Researcher: An arginine stands out at this site, set in a helix just before a loop that carries two more. The target is a DUF2087 domain-containing protein from a Betaproteobacteria bacterium, and the binder is a nanobody, numbered sequentially.

Target: MNTLKRLLANGPLTGYPTRRADQNLLLRLAAGRFAARRSYTEAEVNEILRGWLATFCAPYGIDHVSMRRYLVDARLLARDTAGSTYRRAAPAQEVDADPAQVLAEIRRERAARKRQHAP

Starting binder: QVQLQESGGGTVQPGGSLKLSCSAAPEHFILLMNMGWFRQAPGQEREFVAGIKLNYDKTYYADSVKGRFTISRDNAMNAVYLQMNSVKAEDTAVYYCAASQYYPTSWTPETFDYWGQGTQVTVSS

This is the structural model for those sequences.
């Protein structure tokens, strides 16, 4: 079973995952929202994370400011010495997955099973 | 809201070169994850030419253009380029820049959110 499918099996996320493996997956996906070799302001990072989280999280599910801090703590984003710019800290491993598309797939699979069992 | 501006189209001789540009305002460009070029000749469907996943610097090409065309990006200019070399008559088309904010699973027109107005490339002998 796809790890991302398991994480989203109950629908949109309502909070930050509690399992370390799920946290690590989410942070790697979040890091993948930033272009290689590009610098970002804090406002730009916030806007990217806020928009991305909205595609697969319930309202008020995951705080994008907290996610930004987690990315820096995990050394997936690097903040410059002056604290004004961010960039991706290491080459991202390509994760060819989109949480919003996974949610849509889950919903389609459930709809197909209901049609097969309908009288 | 996101507006893509193409430039660089025109007339070129067979075997020649041309460079297309696609740009957006800085506040919009930073949100884009995938950008690409499609083309459409009269009476034909819009077809994929080249694409780039900006987060991985990974490029993709239609078989018909591999080895002749190169897609690249310039973060300082908030732009993506298509360098067209060794052009052929069959490259004559309107070229469209396309972009998406989210991670598409394919390089088909349906997976892109934003489109430029198109720029004509004509290869004539």
């Amino acid at each position: 079973m796809n790890t991302l499918k398991r994480l989203l099996a109950n629908g949109p996320l309502t909070g930050y995952p509690t399992r370390r493996a799920d946290q690590n997956l989410l942070l790697r996906l979040a890091a993948g929202r930033f272009a290689a070799r590009r610098s970002y302001t804090e406002a730009e990072v916030n806007e990217i994370l806020r928009g991305w989280l909205a595609t697969f999280c319930a309202p008020y599910g995951i705080d994008h400011v907290s996610m930004r801090r987690y990315l820096v703590d995990a050394r997936l984003l690097a903040r410059d010495t002056a604290g004004s710019t961010y960039r991706r800290a290491a080459p991202a491993q390509e994760v060819d997955a989109d949480p919003a598309q996974v949610l849509a797939e889950i919903r389609r699979e459930r709809a197909a099973r209901k049609r097969q069992h309908a009288p | 809201q996101v507006q893509l501006q193409e430039s660089g189209g025109g007339t070129v001789q067979p075997g020649g070169s041309l460079k297309l540009s696609c740009s957006a305002a800085p506040e919009h460009f930073i949100l884009l994850m995938n950008m690409g070029w499609f083309r459409q000749a009269p009476g034909q469907e819009r077809e994929f030419v080249a694409g780039i996943k900006l987060n991985y610097d990974k490029t993709y090409y239609a078989d018909s253009v591999k080895g002749r065309f190169t897609i690249s990006r310039d973060n300082a200019m908030n732009a993506v380029y298509l360098q067209m070399n060794s052009v052929k008559a069959e490259d004559t088309a309107v070229y469209y820049c396309a972009a998406s904010q989210y991670y598409p699973t394919s390089w088909t027109p349906e997976t892109f959110d934003y489109w430029g107005q198109g720029t004509q490339v004509t290869v004539s002998s």

Modeller: Every structure and binding outcome here is computed, not measured.

Researcher: The binder's M33, in CDR1, rests against that arginine, the target's R33. Is the binder worse after M33R?

Modeller: Yes, it is predicted to bind far worse, with no reliable placement on the target. The mutation probably forces two positive charges together.

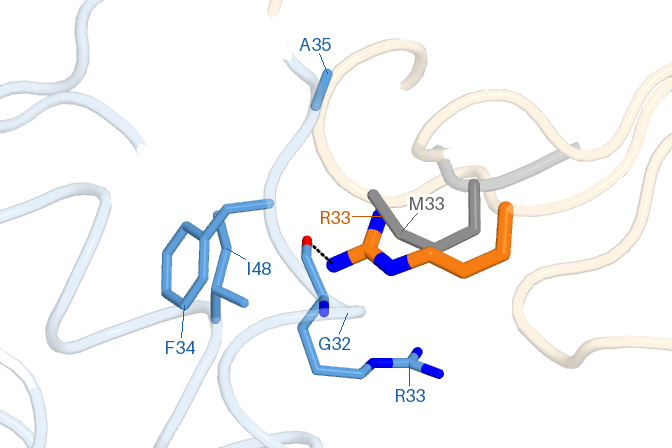
M33R near target R33 and I48, with the old side chain gray, the new one orange and target residues blue. The close-ups each come from a single predicted structure, whose polar contacts are dashed; only those that persist from model to model count as bonds in the text.

Researcher: L54 in CDR2 forms a backbone hydrogen bond with target A36. Suppose we introduce L54T. What happens to binding?

Modeller: Probably little change. Threonine keeps that bond, which needs no particular side-chain group. Binder N55 gains a backbone bond to A36, while binder K53 and K58 lose their salt bridges to target E94.

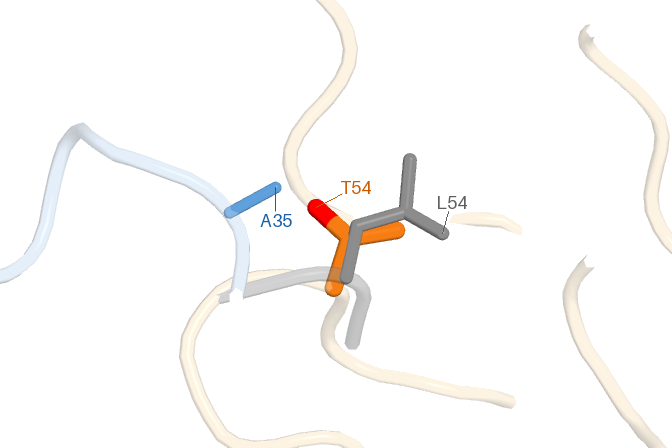
L54T beside target A35.

Researcher: Y102 in CDR3 touches target T55. Imagine a version differing only by Y102W. How does its affinity compare?

Modeller: Predicted affinity is comparable. The larger ring keeps T55 and reaches target D98, but binder Y103 loses contact with target D96.

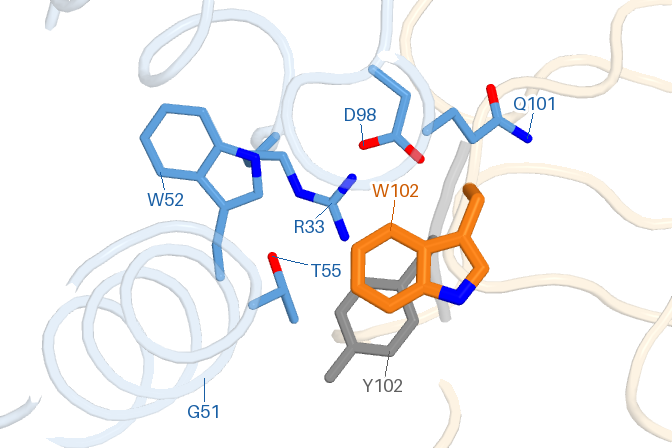
Y102W with target W52, T55 and D98.

Researcher: Back to L54 and its backbone bond to target A36. Does L54G make a worse binder?

Modeller: Yes, far worse in the prediction, and no dependable complex emerges. Since threonine is tolerated, I infer that glycine leaves the loop too flexible to hold its backbone in place.

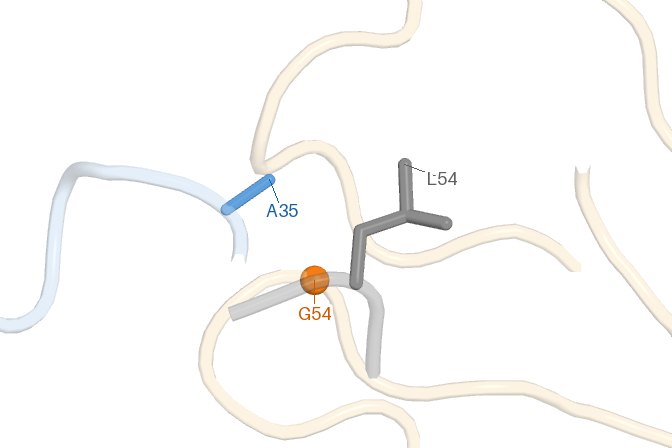
L54G, laid onto the earlier design's pose, beside target A35.

Researcher: N55 in CDR2 hydrogen-bonds to the backbone of target G32, and its own backbone bonds to target R88. What would N55T do?

Modeller: Little change is expected. Threonine preserves both bonds and lies against target R33, F34 and A35, though binder N75 loses its bond to target R37. A small polar substitute seems adequate in this setting.

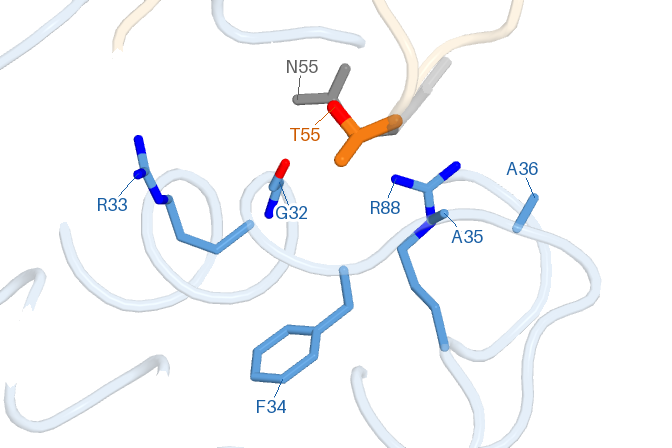
N55T among target G32, R33, F34, A35 and R88.

Researcher: F29 in CDR1 only grazes target R38. How does affinity compare with F29E?

Modeller: Predicted affinity is much lower, with no convincing arrangement of the pair. So faint a contact doesn't explain that. The ring may support CDR1's shape, or glutamate may be repelled by target E47.

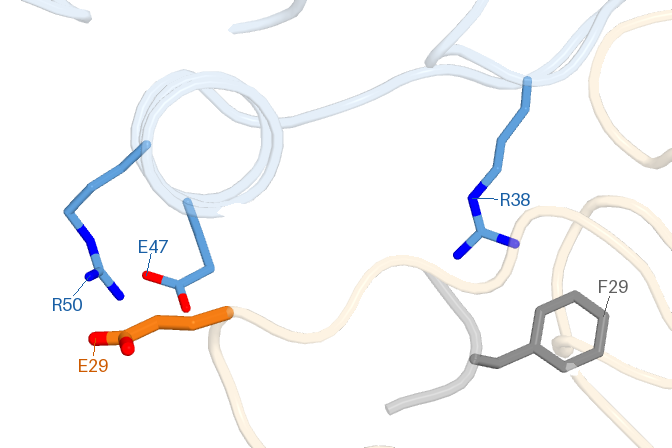
F29E, laid onto the earlier design's pose, with target R38, E47 and R50.

Researcher: Take binder M33 again, leaning on target R33. Is M33V worse?

Modeller: No, it is predicted to bind better, and this becomes the parent sequence. Valine only brushes target G32 and R33, so added contact at this position isn't the explanation. A compact nonpolar group may let the neighbouring loops settle closer.

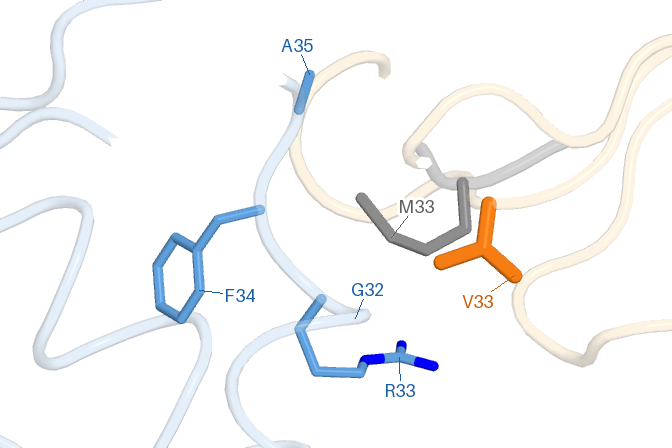
M33V facing target G32 and R33.

Researcher: In this parent sequence, binder N55 bonds to the backbones of target G32, R33 and A35, as well as to R88. Suppose we introduce N55T now?

Modeller: Binding would probably weaken. Threonine keeps the G32 and R88 bonds but merely touches R33 and A35. The same mutation was neutral earlier, so asparagine may have more to offer once binder V33 is present.

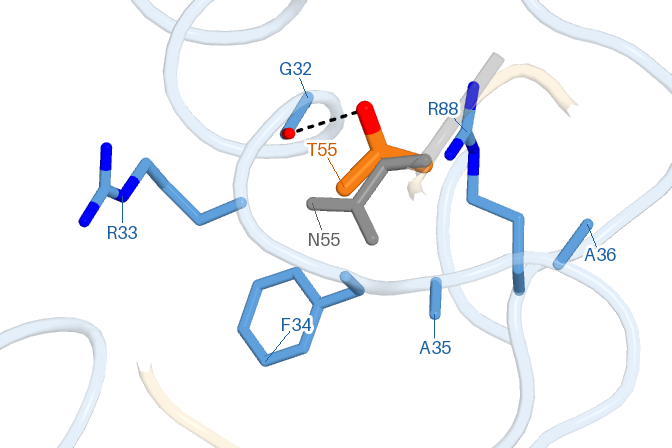
N55T in the V33 binder, with target G32, R33, A35 and R88.

Researcher: And with N55S replacing that same bonded asparagine, how does affinity compare?

Modeller: It is predicted to stay roughly unchanged. Serine also gives up the R33 and A35 bonds, but keeps G32 and R88 and adds one to target F34's backbone. Binder L54 regains its bond to target A36. These gains may supply compensation that branched threonine lacks.

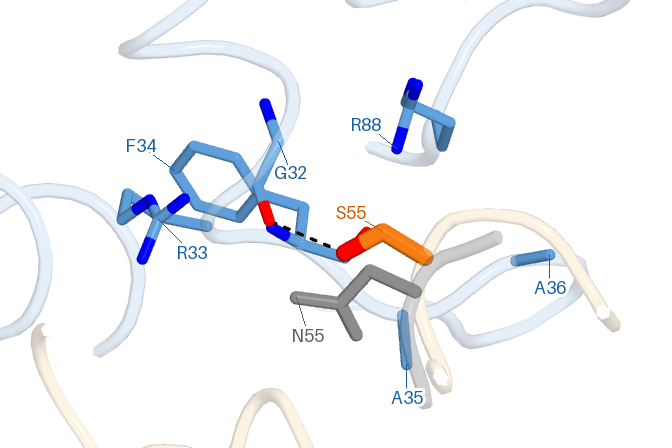
N55S with target G32, F34 and R88.

Researcher: Binder Y102 now lies against target D98. Is the binder worse after Y102D?

Modeller: No, modelled binding is about the same, although aspartate puts a like charge near D98. Backbone bonds gained elsewhere may offset that, or this position may be exposed enough for water to screen the repulsion.

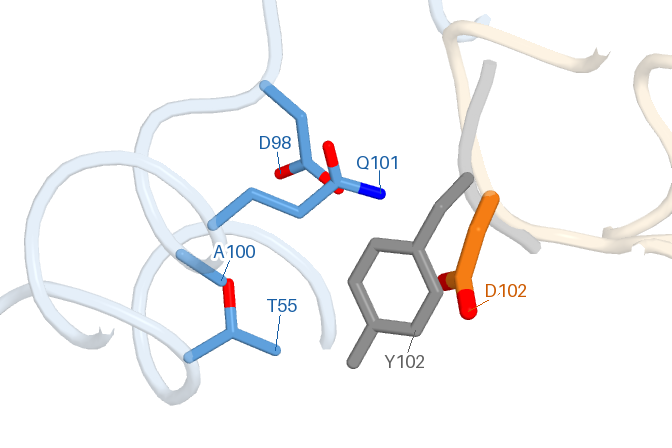
Y102D near target D98, A100 and Q101.

Researcher: Y56 in CDR2 sits against target A92 and E94. What happens with Y56L?

Modeller: Binding would likely improve, so the parent sequence now carries M33V/Y56L. Leucine keeps both contacts, and binder L54 recovers its bond to target A36, though binder N55 loses its bond to target R33. A smaller hydrophobic side chain may fit this target loop more easily.

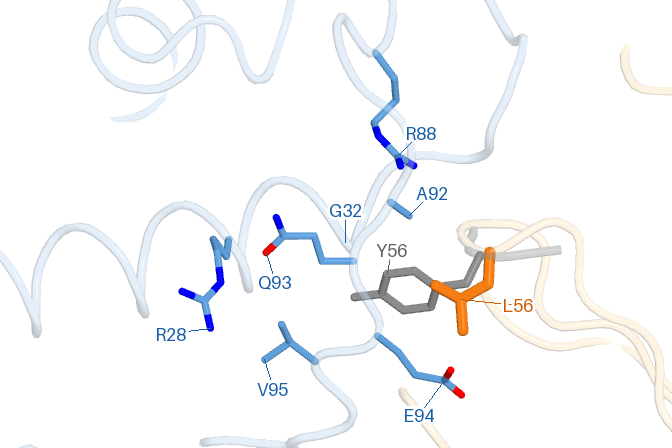
Y56L beside target A92, Q93 and E94.

Researcher: Binder V33 rests against target R33. Imagine changing only that, with V33Q. How does affinity compare?

Modeller: It is predicted to be much lower, and the binder finds no trustworthy position. Glutamine is uncharged and close to methionine in size, so its failure alongside arginine's suggests that this spot dislikes long polar side chains.

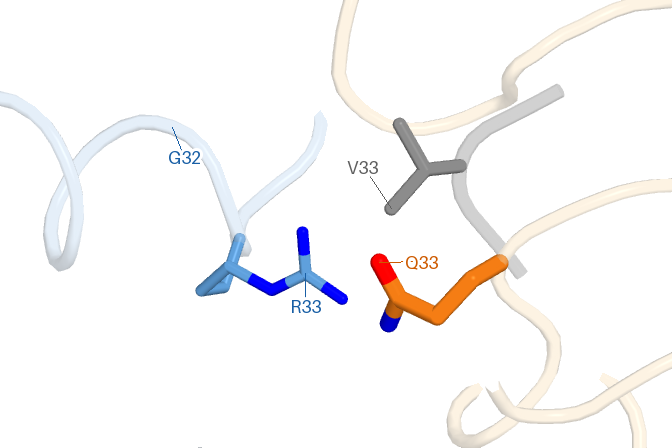
V33Q facing target G32 and R33.

Researcher: P104 in CDR3 has no consistent contact with the target. Does P104I make the binder worse?

Modeller: No, predicted binding is far better, and P104I joins the parent sequence. Isoleucine just skims target V95, and binder Y102 gains contact with target A100. That seems too little for so large a gain. Removing proline's backbone constraint may let CDR3 sit more favorably.

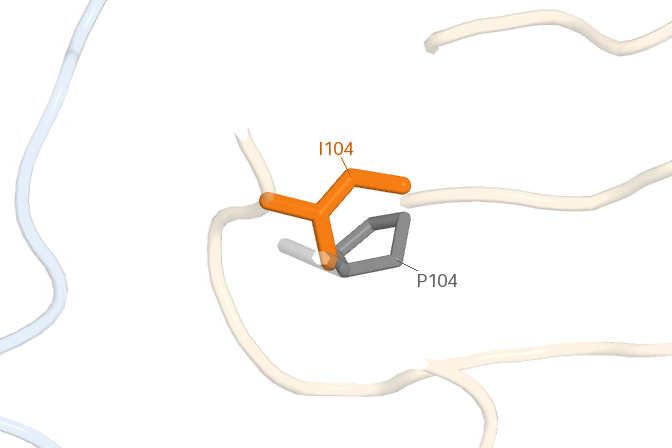
P104I, with no target residue close enough to be drawn.

Researcher: Binder Y102 now meets target D98, A100 and Q101. Suppose we introduce Y102K?

Modeller: Probably little change in binding. Lysine stays against D98 and Q101 and loses A100. No salt bridge to D98 appears, so the opposite charge seems to bring little.

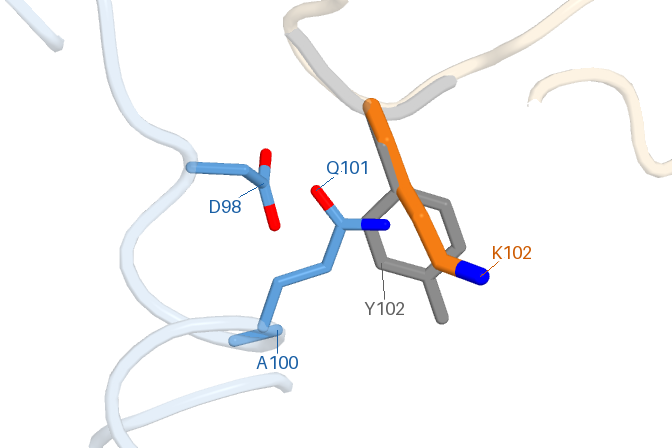
Y102K with target D98, A100 and Q101.

Researcher: How does affinity compare if that tyrosine, with the same contacts, is replaced through Y102L?

Modeller: Comparable, by prediction. Leucine likewise keeps target D98 and Q101 but not A100. Aromatic, acidic, basic and aliphatic substitutes are all tolerated here, which suggests this side chain contributes little.

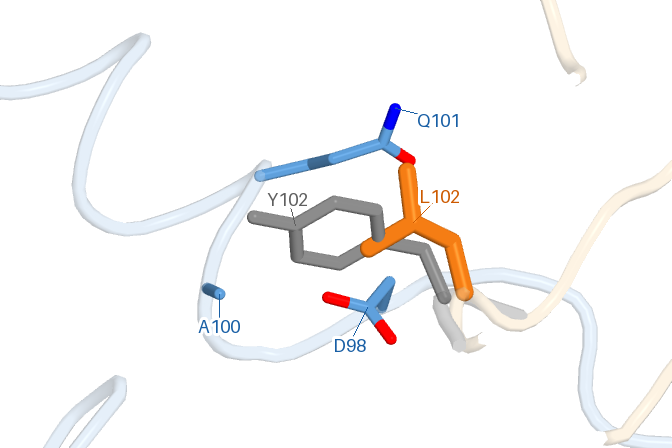
Y102L with target D98, A100 and Q101.

Researcher: Next door, binder Y103 nestles among target L29, G32, R33, V95 and D98. It hydrogen-bonds to the backbones of L29 and R33, and through its own backbone to D98. Is Y103R worse?

Modeller: Yes, it is predicted to bind worse. Arginine retains only a glancing contact with D98, and other contacts shift around it. Tyrosine probably suits this niche because its ring fills the space while its hydroxyl reaches the helix backbone.

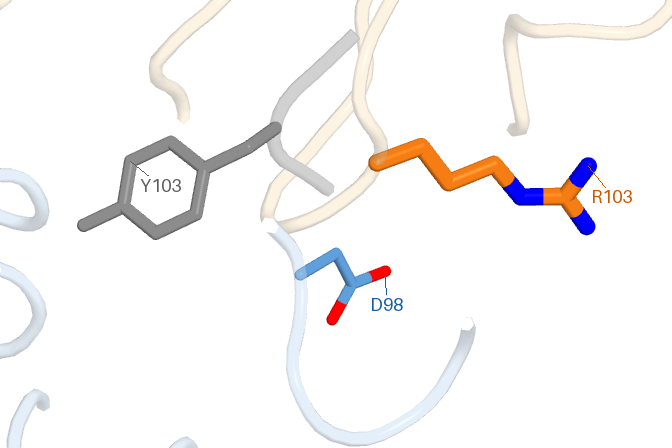
Y103R near target D98, with the old binder laid onto the new pose.

Researcher: L31 in CDR1 makes a hydrophobic contact with target I48. What would L31W do?

Modeller: Binding would probably weaken greatly. Tryptophan keeps I48 and reaches target E47 and G51, yet binder Y103 loses its bond to target L29, and binder L56 and Y102 lose contacts too. The bulk may push the rest of the interface out of alignment.

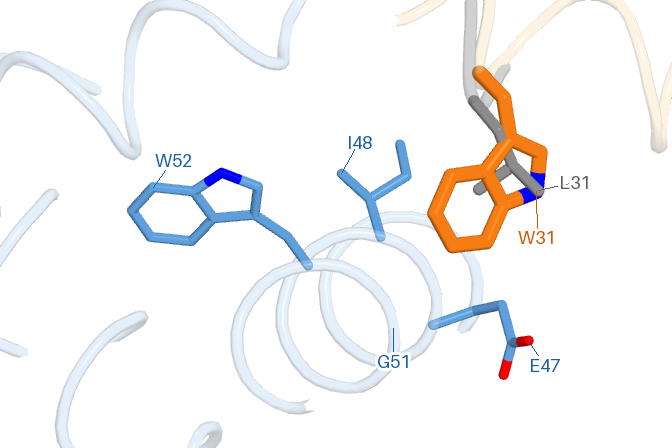
L31W against target E47, I48 and G51.

Researcher: D57 in CDR2 forms a salt bridge with target R37. How does affinity compare with D57L?

Modeller: Predicted affinity is far lower, and no credible binding arrangement remains. Leucine cannot pair with arginine. With binder R73 also near target R37, the aspartate may be needed to balance those positive charges.

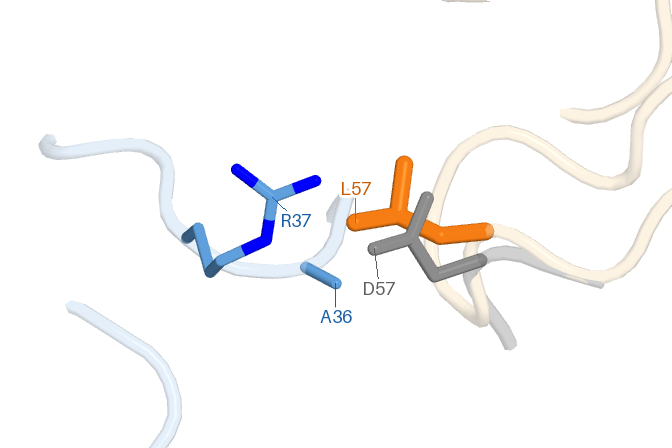
D57L, laid onto the earlier design's pose, beside target A36 and R37.

Researcher: Which design comes out best across these steps?

Modeller: The one carrying M33V/Y56L/P104I. It is predicted to bind far better than the starting binder, and its interface is modelled with confidence.

Final binder: QVQLQESGGGTVQPGGSLKLSCSAAPEHFILLVNMGWFRQAPGQEREFVAGIKLNLDKTYYADSVKGRFTISRDNAMNAVYLQMNSVKAEDTAVYYCAASQYYITSWTPETFDYWGQGTQVTVSS

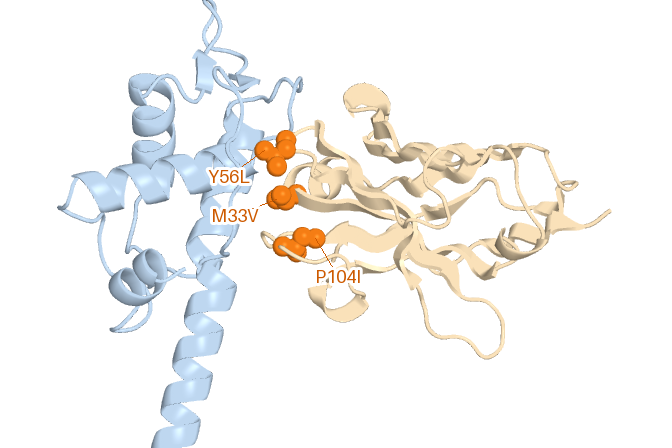
The whole final complex, target pale blue and binder pale orange, with side chains that differ from the start as orange spheres.

Researcher: So what does this target want from a binder?

Modeller: The predictions favor a CDR2 that hydrogen-bonds along the target's backbone. Binder L54 pairs with target A36, and N55 with target G32 and R88, though threonine can serve at 54 and serine at 55. They also favor aspartate at 57 opposite target R37, and leucine at 56 along target A92 to E94. The framework helps, with binder R73, N75 and N78 bonding to the target's A36 to R38 loop.

In CDR1, the preference is for a compact nonpolar residue at 33, leucine at 31 against target I48, and phenylalanine kept at 29. In CDR3, it is for tyrosine at 103 between the target's L29 to R33 helix and V95 to D98 loop, with isoleucine over proline at 104. Position 102 is permissive.

The changes predicted to hurt are long polar side chains at binder position 33, glycine at 54, glutamate at 29, tryptophan at 31, arginine at 103, leucine in place of the charge at 57, and threonine at 55 once valine occupies 33.